# Mutating an antibody Fv against the toxin HicA

A tyrosine on a helix of the bacterial toxin HicA is the landmark of this site, touched by both chains of the starting antibody. Around it lie arginines, a lysine and an acidic loop.

Target sequence: MSFNPLRQLLLRLGFEERVRGSHHIFRKDCVEELINLQRDGSKAKVYQVRQVRAMIVRYGHNNEG

Starting design: VH: EVQLVESGGNLVQPGGSLRLSCEVSGFTFRHYWMSWVRQAPGQGLEWLSIIFPSGLTYYAESVKDRFTISRPDSKNTLYLQMNSLRAEDTGTYFCARAARESPHELDVWGQGTTVTVSS VL: DIQMTQSPSSLSASVGDRVTITCQASQDISDDLNWYQQKPGKAPKLLIYGASNLATGVSSKFSGSGSGTHFTLTISSLQPEDIATYYCQQGSDEPISFGGGTKVEIK

Computed backbone of the complex, before any changes:
Amino acid sequence: MSFNPLRQLLLRLGFEERVRGSHHIFRKDCVEELINLQRDGSKAKVYQVRQVRAMIVRYGHNNEG
Amino acid sequence: EVQLVESGGNLVQPGGSLRLSCEVSGFTFRHYWMSWVRQAPGQGLEWLSIIFPSGLTYYAESVKDRFTISRPDSKNTLYLQMNSLRAEDTGTYFCARAARESPHELDVWGQGTTVTVSS
Amino acid sequence: DIQMTQSPSSLSASVGDRVTITCQASQDISDDLNWYQQKPGKAPKLLIYGASNLATGVSSKFSGSGSGTHFTLTISSLQPEDIATYYCQQGSDEPISFGGGTKVEIK
Repeated sequence: MSFNPLRQLLLRLGFEERVRGSHHIFRKDCVEELINLQRDGSKAKVYQVRQVRAMIVRYGHNNEG
Repeated sequence: EVQLVESGGNLVQPGGSLRLSCEVSGFTFRHYWMSWVRQAPGQGLEWLSIIFPSGLTYYAESVKDRFTISRPDSKNTLYLQMNSLRAEDTGTYFCARAARESPHELDVWGQGTTVTVSS
Repeated sequence: DIQMTQSPSSLSASVGDRVTITCQASQDISDDLNWYQQKPGKAPKLLIYGASNLATGVSSKFSGSGSGTHFTLTISSLQPEDIATYYCQQGSDEPISFGGGTKVEIK
């Protein structure tokens, strides 16, 4: 998955972004863990995509009640 | 003060099982990624597994399908269930906490618990 | 999977010497390289994260440099308390992996 669409997805979901070096750190009050994204060329890393997917499942489930 | 204390290491026969525990204190456990890392006698460090606050897990190929990492939220305890143990699983097992913003930066380590797999 | 090759595997140096340890990744890991110190009989301790940043409470005699595939750890003036094995570790992707270690001793 490309880095920019994933970053934009997190912003649309209401995460706040902070940049530290090559890392983009995303925080949202209702989410227990921080999300760490890093560019790998134009793509995001596999483990980061999986982390975001797991968060969406938890967050979407909690929000759709 | 941040502390990680491993326990459960023992002598076990090949094919046997052990469950290791890592009791944590001094930080909000549910916010942090946690890993297990082992070290065979006289050898280097080998990462084994990580568990995310979300419950997402990853395993090194050498232990995949035999080891299970878990972190029941109510217990401030990280576990490693080790099944089908082999002689090459002998070593010291460390639990480690990742830095708040970086899941692969292991900023706090326990002192380790020793597992011996021998006939 | 990303392989980390660390050199030398061991070294012996005099008190006061400048010591340099190298680590090479099998693919580009950007700045996702950490260094750990493990004293005999103890758990590892994080020294350097993100290639060049000192961990909290770590002496500035330790410094790290590099990016991409080639990294170095430097001890500016070796002392008896620095006797340890030093490990590099890539944090770029899973499975995360360590170098083979460099055992540092005093002559």

All structures and outcomes here come from computation, and none has been tested by experiment. Numbering is sequential along each chain. Antibody residues are labelled VH or VL, and residues without a chain label belong to HicA.

## 1. VH H104V, VL G91V

Together, VH H104V and VL G91V are predicted to be deleterious. In the starting design, VH H104 in CDR-H3 rests against the landmark Y47, which VL G91 in CDR-L3 only grazes. The variant has no reliable modelled placement. Losing the ring or crowding the glycine's space could be responsible.

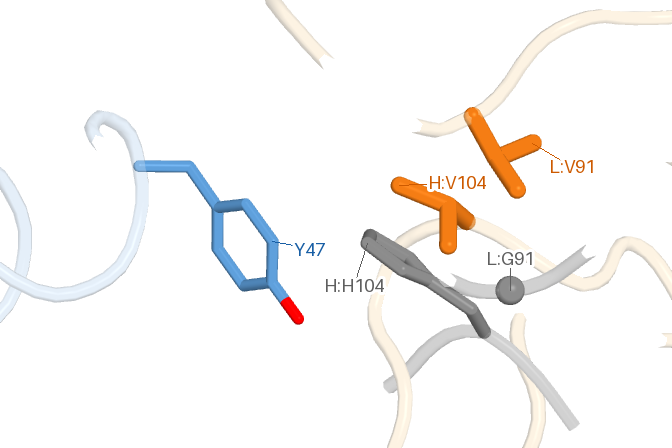
VH H104V and VL G91V beside Y47, with old side chains in gray, new ones in orange and HicA residues in blue. In every panel, a dashed line is a polar contact in that particular model; the text goes by what most predictions agree on, which may be fewer bonds.

## 2. VH E101L, VH P103Q, VL S92R

Computed binding goes down with VH E101L, VH P103Q and VL S92R. VH E101 forms salt bridges with R18 and R20, which leucine cannot do. VH P103 lightly touches N36 and Y47, and VL S92 hydrogen-bonds to K45, where arginine could be repelled. The new complex is too uncertain to show which change matters.

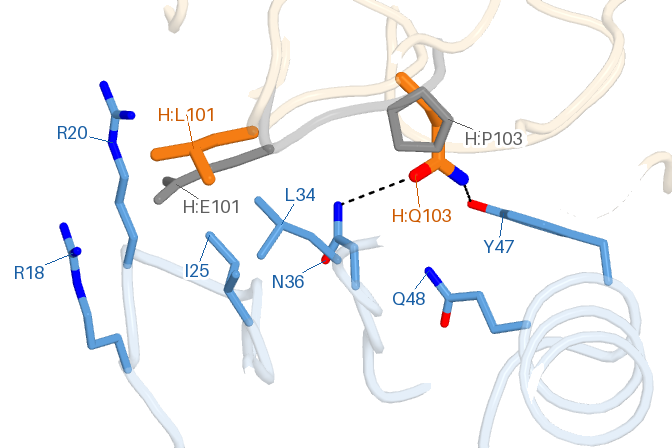
VH E101L and P103Q with HicA R18, R20, N36 and Y47.

## 3. VH W33D, VH Y58V

The pair VH W33D and VH Y58V is predicted to be neutral and is not kept. In CDR-H1, the tryptophan lies against L34, while aspartate finds no lasting partner. In CDR-H2, the tyrosine meets Y47 and R50, while valine only brushes R50. Neither ring appears essential here.

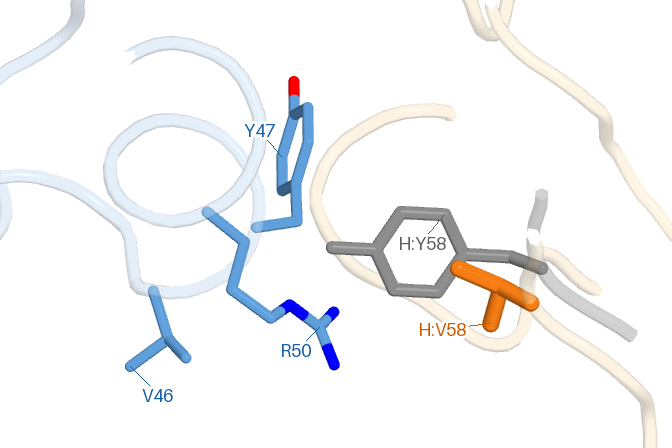
VH Y58V near HicA V46, Y47 and R50.

## 4. VH L56R, VH Y58R, VH E101D

This variant, with VH L56R, Y58R and E101D, ranks lower than the starting design. No dependable binding mode emerges, so any explanation is tentative. Both arginines replace side chains that lean on the positive R50. Aspartate keeps the charge of VH E101 but may be too short for R18 and R20.

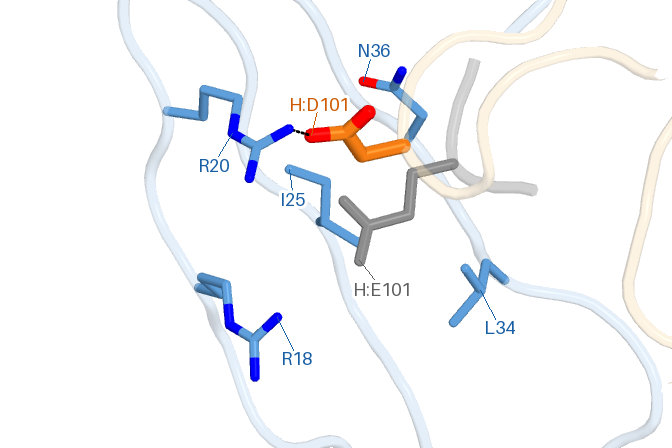
VH E101D with HicA R18, R20, I25, L34 and N36.

## 5. VH S54Y, VH S102L, VL S92P

Computed binding holds about level with VH S54Y, VH S102L and VL S92P. VH Y54 trades a backbone hydrogen bond to E33 for a hydrogen bond to E32 and packing on R58. VH L102 reaches H23. VL P92 gives up the serine's hydrogen bonds to K45, which pairs with VL D93 instead. Gains and losses may cancel, and the starting design stays.

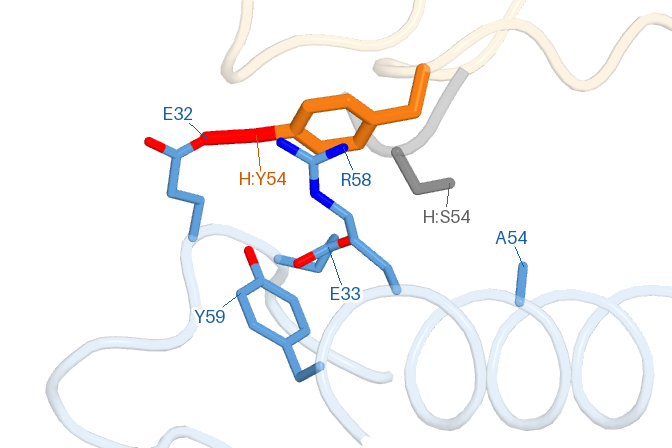
VH S54Y among HicA E32, E33, A54, R58 and Y59.

## 6. VH H104F

On its own, VH H104F is predicted to be beneficial, and it is carried forward. Both residues pack against Y47, but phenylalanine offers a larger, nonpolar ring that probably suits the tyrosine better. Elsewhere, framework residue VH D73 gains a salt bridge with R58, and VL E94 slips off Y47.

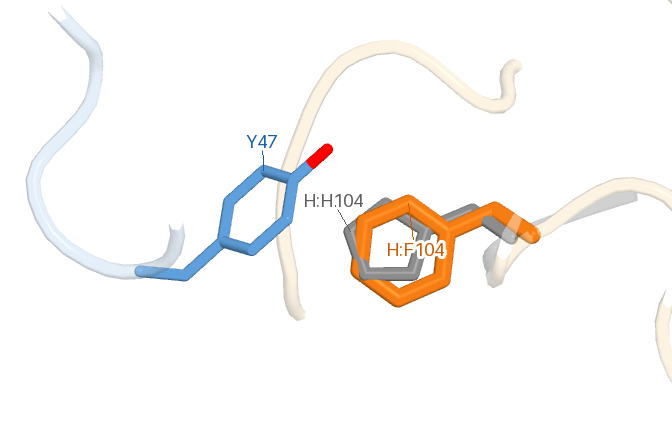
VH H104F against HicA Y47.

## 7. VH R100Y, VH F104H

Combining VH R100Y with VH F104H scores below the best design so far. In CDR-H3, VH R100 hydrogen-bonds to the backbone of E32 and lies along L34, and VH F104 covers Y47. The variant cannot be placed with confidence. Undoing the previous gain could explain the drop, so the tyrosine's own effect is unknown.

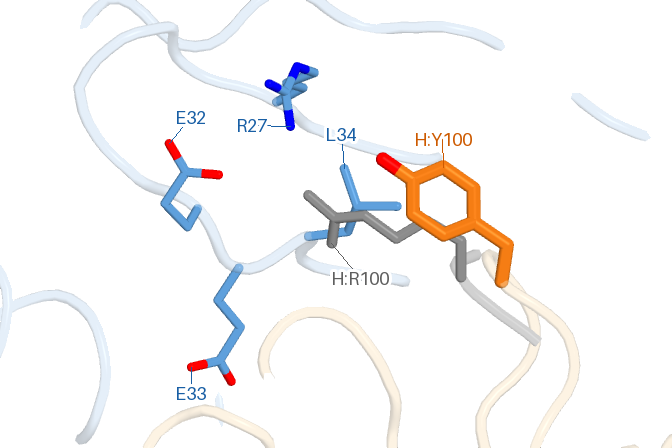
VH R100Y near HicA R27, E32, E33 and L34.

## 8. VL S30D, VL D32N

With VL S30D and VL D32N in CDR-L1, computed binding goes up, and both are retained. The serine hardly reaches S22 and Q38, whereas VL D30 packs on Q38 and hydrogen-bonds to it. VL N32 keeps the old hydrogen bond to Q38, while the bond to H23 passes to VL D31. Shifting the negative charge along the loop may fit this polar patch better.

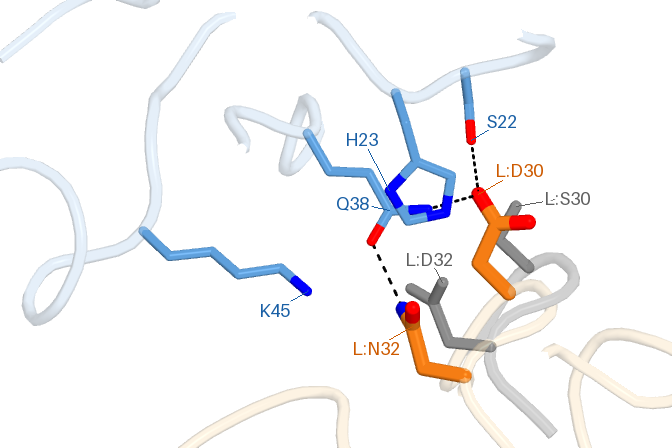
VL S30D and D32N with HicA S22, H23, Q38 and K45.

## 9. VH W33H, VL N32H

The variant carrying VH W33H and VL N32H ranks lower. VH W33, by now hydrogen-bonded to E33 and packed on E33 and L34, gives way to a histidine that only skims them. VL H32 still bonds to Q38 and adds packing on H23 and Q38. However, hydrogen bonds from VL D31 to H23 and from the VL S92 backbone to K45 disappear, so the bulkier ring may disturb its neighbors.

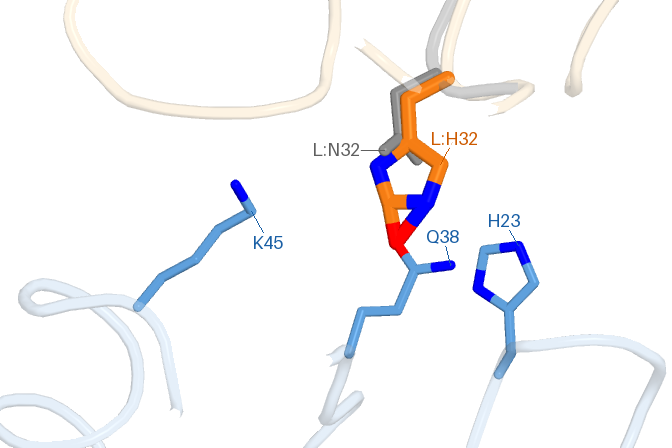
VL N32H near HicA H23, Q38 and K45.

## 10. VH H31R, VH G55L, VH S102Q

Together, VH H31R, G55L and S102Q score above the best design so far, which now takes on all three. VH R31 keeps the histidine's packing on E32 and adds a salt bridge. The other two positions previously had no stable contact: VH L55 now grazes R58, and VH Q102 hydrogen-bonds to H23. This variant alone cannot divide the credit.

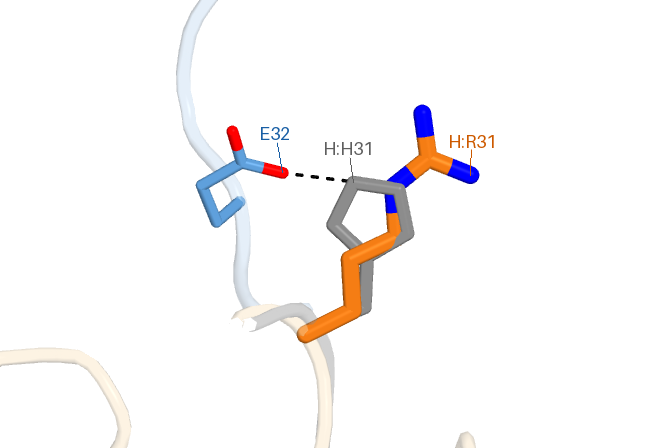
VH H31R beside HicA E32.

## 11. VL N32D

Reverting with VL N32D is predicted to be deleterious. Aspartate keeps the hydrogen bond to Q38 and regains one to H23, but VL D30 loses its bonds to S22 and Q38. Three consecutive aspartates may repel one another, which would favor a neutral amide here once VL D30 is present.

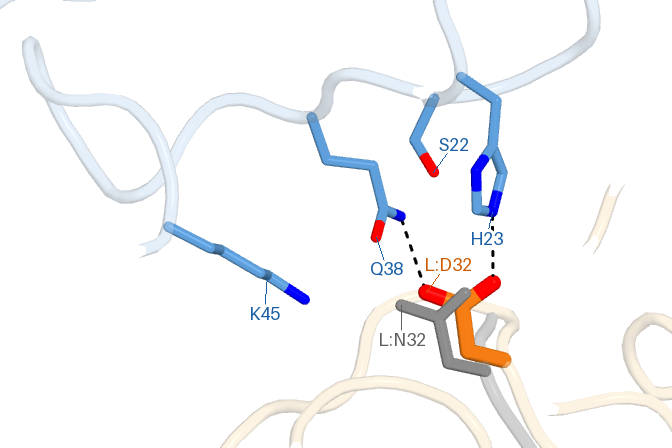
VL N32D with HicA S22, H23, Q38 and K45.

## 12. VH W33N

VH W33N ranks about level with the best design so far and is set aside. The tryptophan's contacts with E33 and L34 vanish, and asparagine makes no steady replacement. As in variant 3, this large side chain seems to contribute less than its contacts suggest.

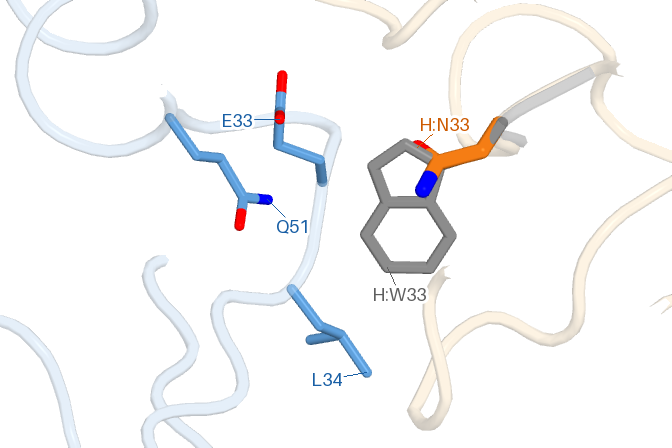
VH W33N near HicA E33, L34 and Q51.

## 13. VH Y58D

Computed binding falls with VH Y58D. Packing on Y47 is exchanged for a salt bridge with R50, and VL D93 and VL E94 also gain salt bridges. Meanwhile, VH P53 loses a backbone hydrogen bond to R58, and VH L56 leaves Q51. Since valine was tolerated in variant 3, the cost may come from charge unsettling CDR-H2 more than from losing the ring.

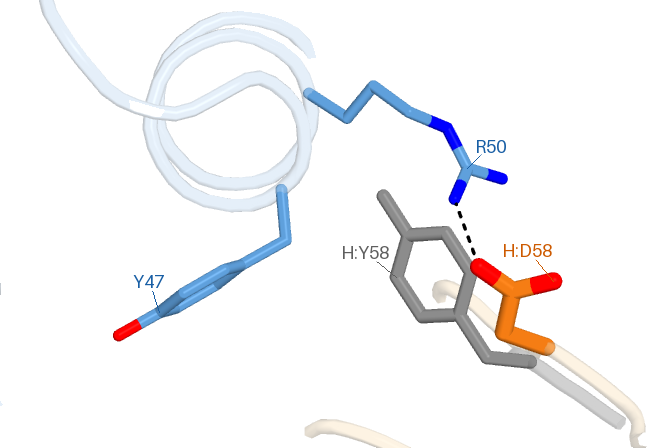
VH Y58D with HicA Y47 and R50.

## 14. VH R31L

The single mutation VH R31L scores below the best design so far. Leucine still lies against E32 but cannot form the arginine's salt bridge. This suggests that positive charge matters here, and that the arginine contributed to the gain in variant 10.

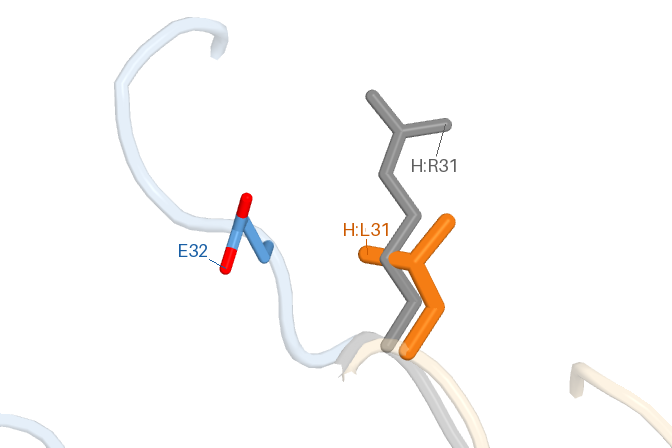
VH R31L beside HicA E32.

## 15. VH R31H, VL S92L

Pairing VH R31H with VL S92L is predicted to be deleterious. Histidine keeps the packing on E32 without the salt bridge, and leucine touches K45 without the serine's hydrogen bonds. Each loses a polar interaction with a charged partner, and either could explain the result.

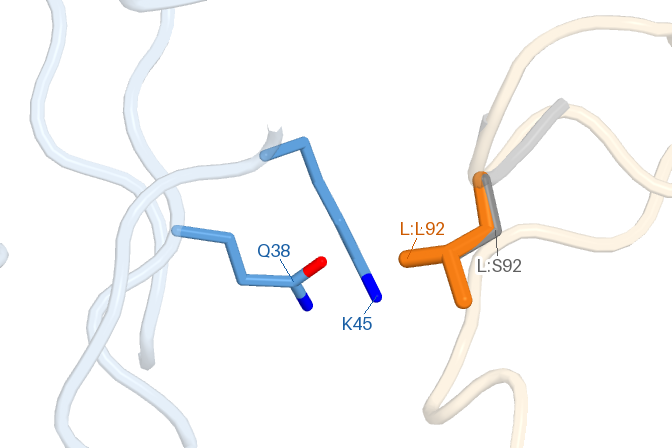
VL S92L near HicA Q38 and K45.

## 16. VH F104L

With VH F104L, the design ranks lower. Leucine still packs on Y47, while VH W33 shifts from E33 and L34 toward Y47 and Q51. Phenylalanine has now outranked both histidine and leucine in single mutations, suggesting that this position benefits from being both aromatic and nonpolar.

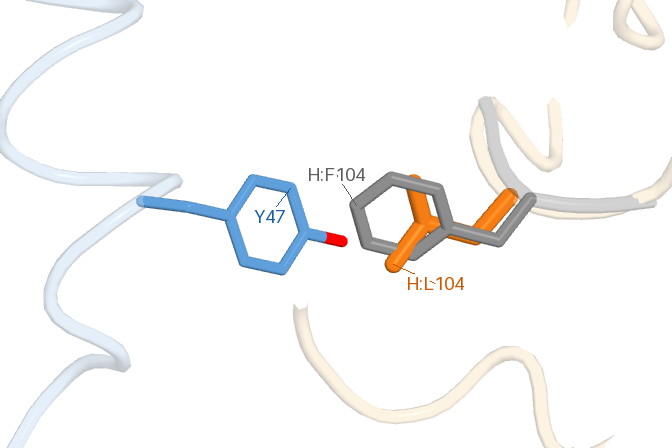
VH F104L against HicA Y47.

## 17. VH W33K, VL E94P

Computed binding rises with VH W33K and VL E94P, and both are kept. Lysine drops the tryptophan's contacts with E33 and L34 and forms no steady ones. In CDR-L3, proline packs on Y47, which the glutamate only brushed. VH F52 also reaches Y47, and VL D93 forms a salt bridge with K45. Closer packing around the tyrosine is a plausible cause, though neither mutation is tested alone.

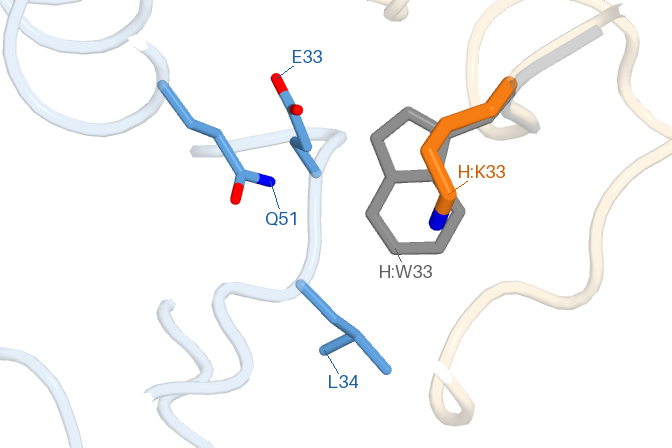
VH W33K near HicA E33, L34 and Q51.

## What HicA wants from a binder

Variant 17 is the best overall and ranks far higher than the start, with a confidently predicted interface. It carries VH H31R, W33K, G55L, S102Q and H104F, together with VL S30D, D32N and E94P.

Final design: VH: EVQLVESGGNLVQPGGSLRLSCEVSGFTFRRYKMSWVRQAPGQGLEWLSIIFPSLLTYYAESVKDRFTISRPDSKNTLYLQMNSLRAEDTGTYFCARAAREQPFELDVWGQGTTVTVSS VL: DIQMTQSPSSLSASVGDRVTITCQASQDIDDNLNWYQQKPGKAPKLLIYGASNLATGVSSKFSGSGSGTHFTLTISSLQPEDIATYYCQQGSDPPISFGGGTKVEIK

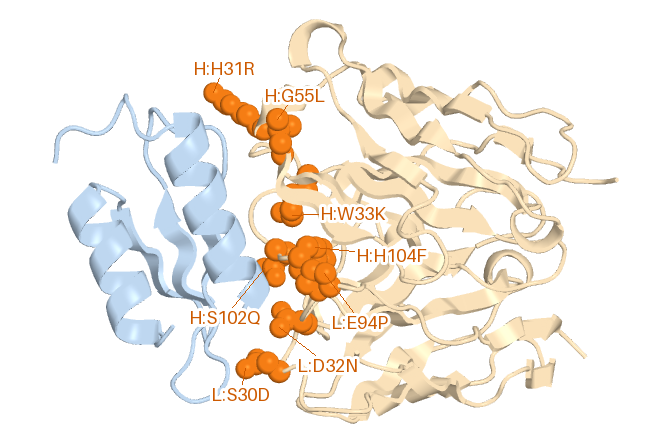
The final complex, with HicA in pale blue, the Fv in pale orange and side chains that differ from the start as orange spheres.

The predictions favor a largely nonpolar surround for Y47. Phenylalanine at VH 104 has the clearest support, joined by VH F52, VH Y58 and VL P94. By contrast, VH 33 can do without a large ring or a direct contact.

Around that center, they favor matched charges. E32 prefers arginine at VH 31, alongside VH R30. VH E101 pairs with R18 and R20, VH D73 with R58, and VL D93 with K45, although none of these acids is tested alone. The polar patch of S22, H23 and Q38 suits aspartates at VL 30 and 31 followed by a neutral asparagine at VL 32.

The predictions argue against leucine or histidine at VH 104, losing the charge at VH 31, a third consecutive aspartate in CDR-L1, and aspartate at VH 58, despite the salt bridge it makes. Replacing VH E101 also calls for caution, as both combinations that do so rank lower.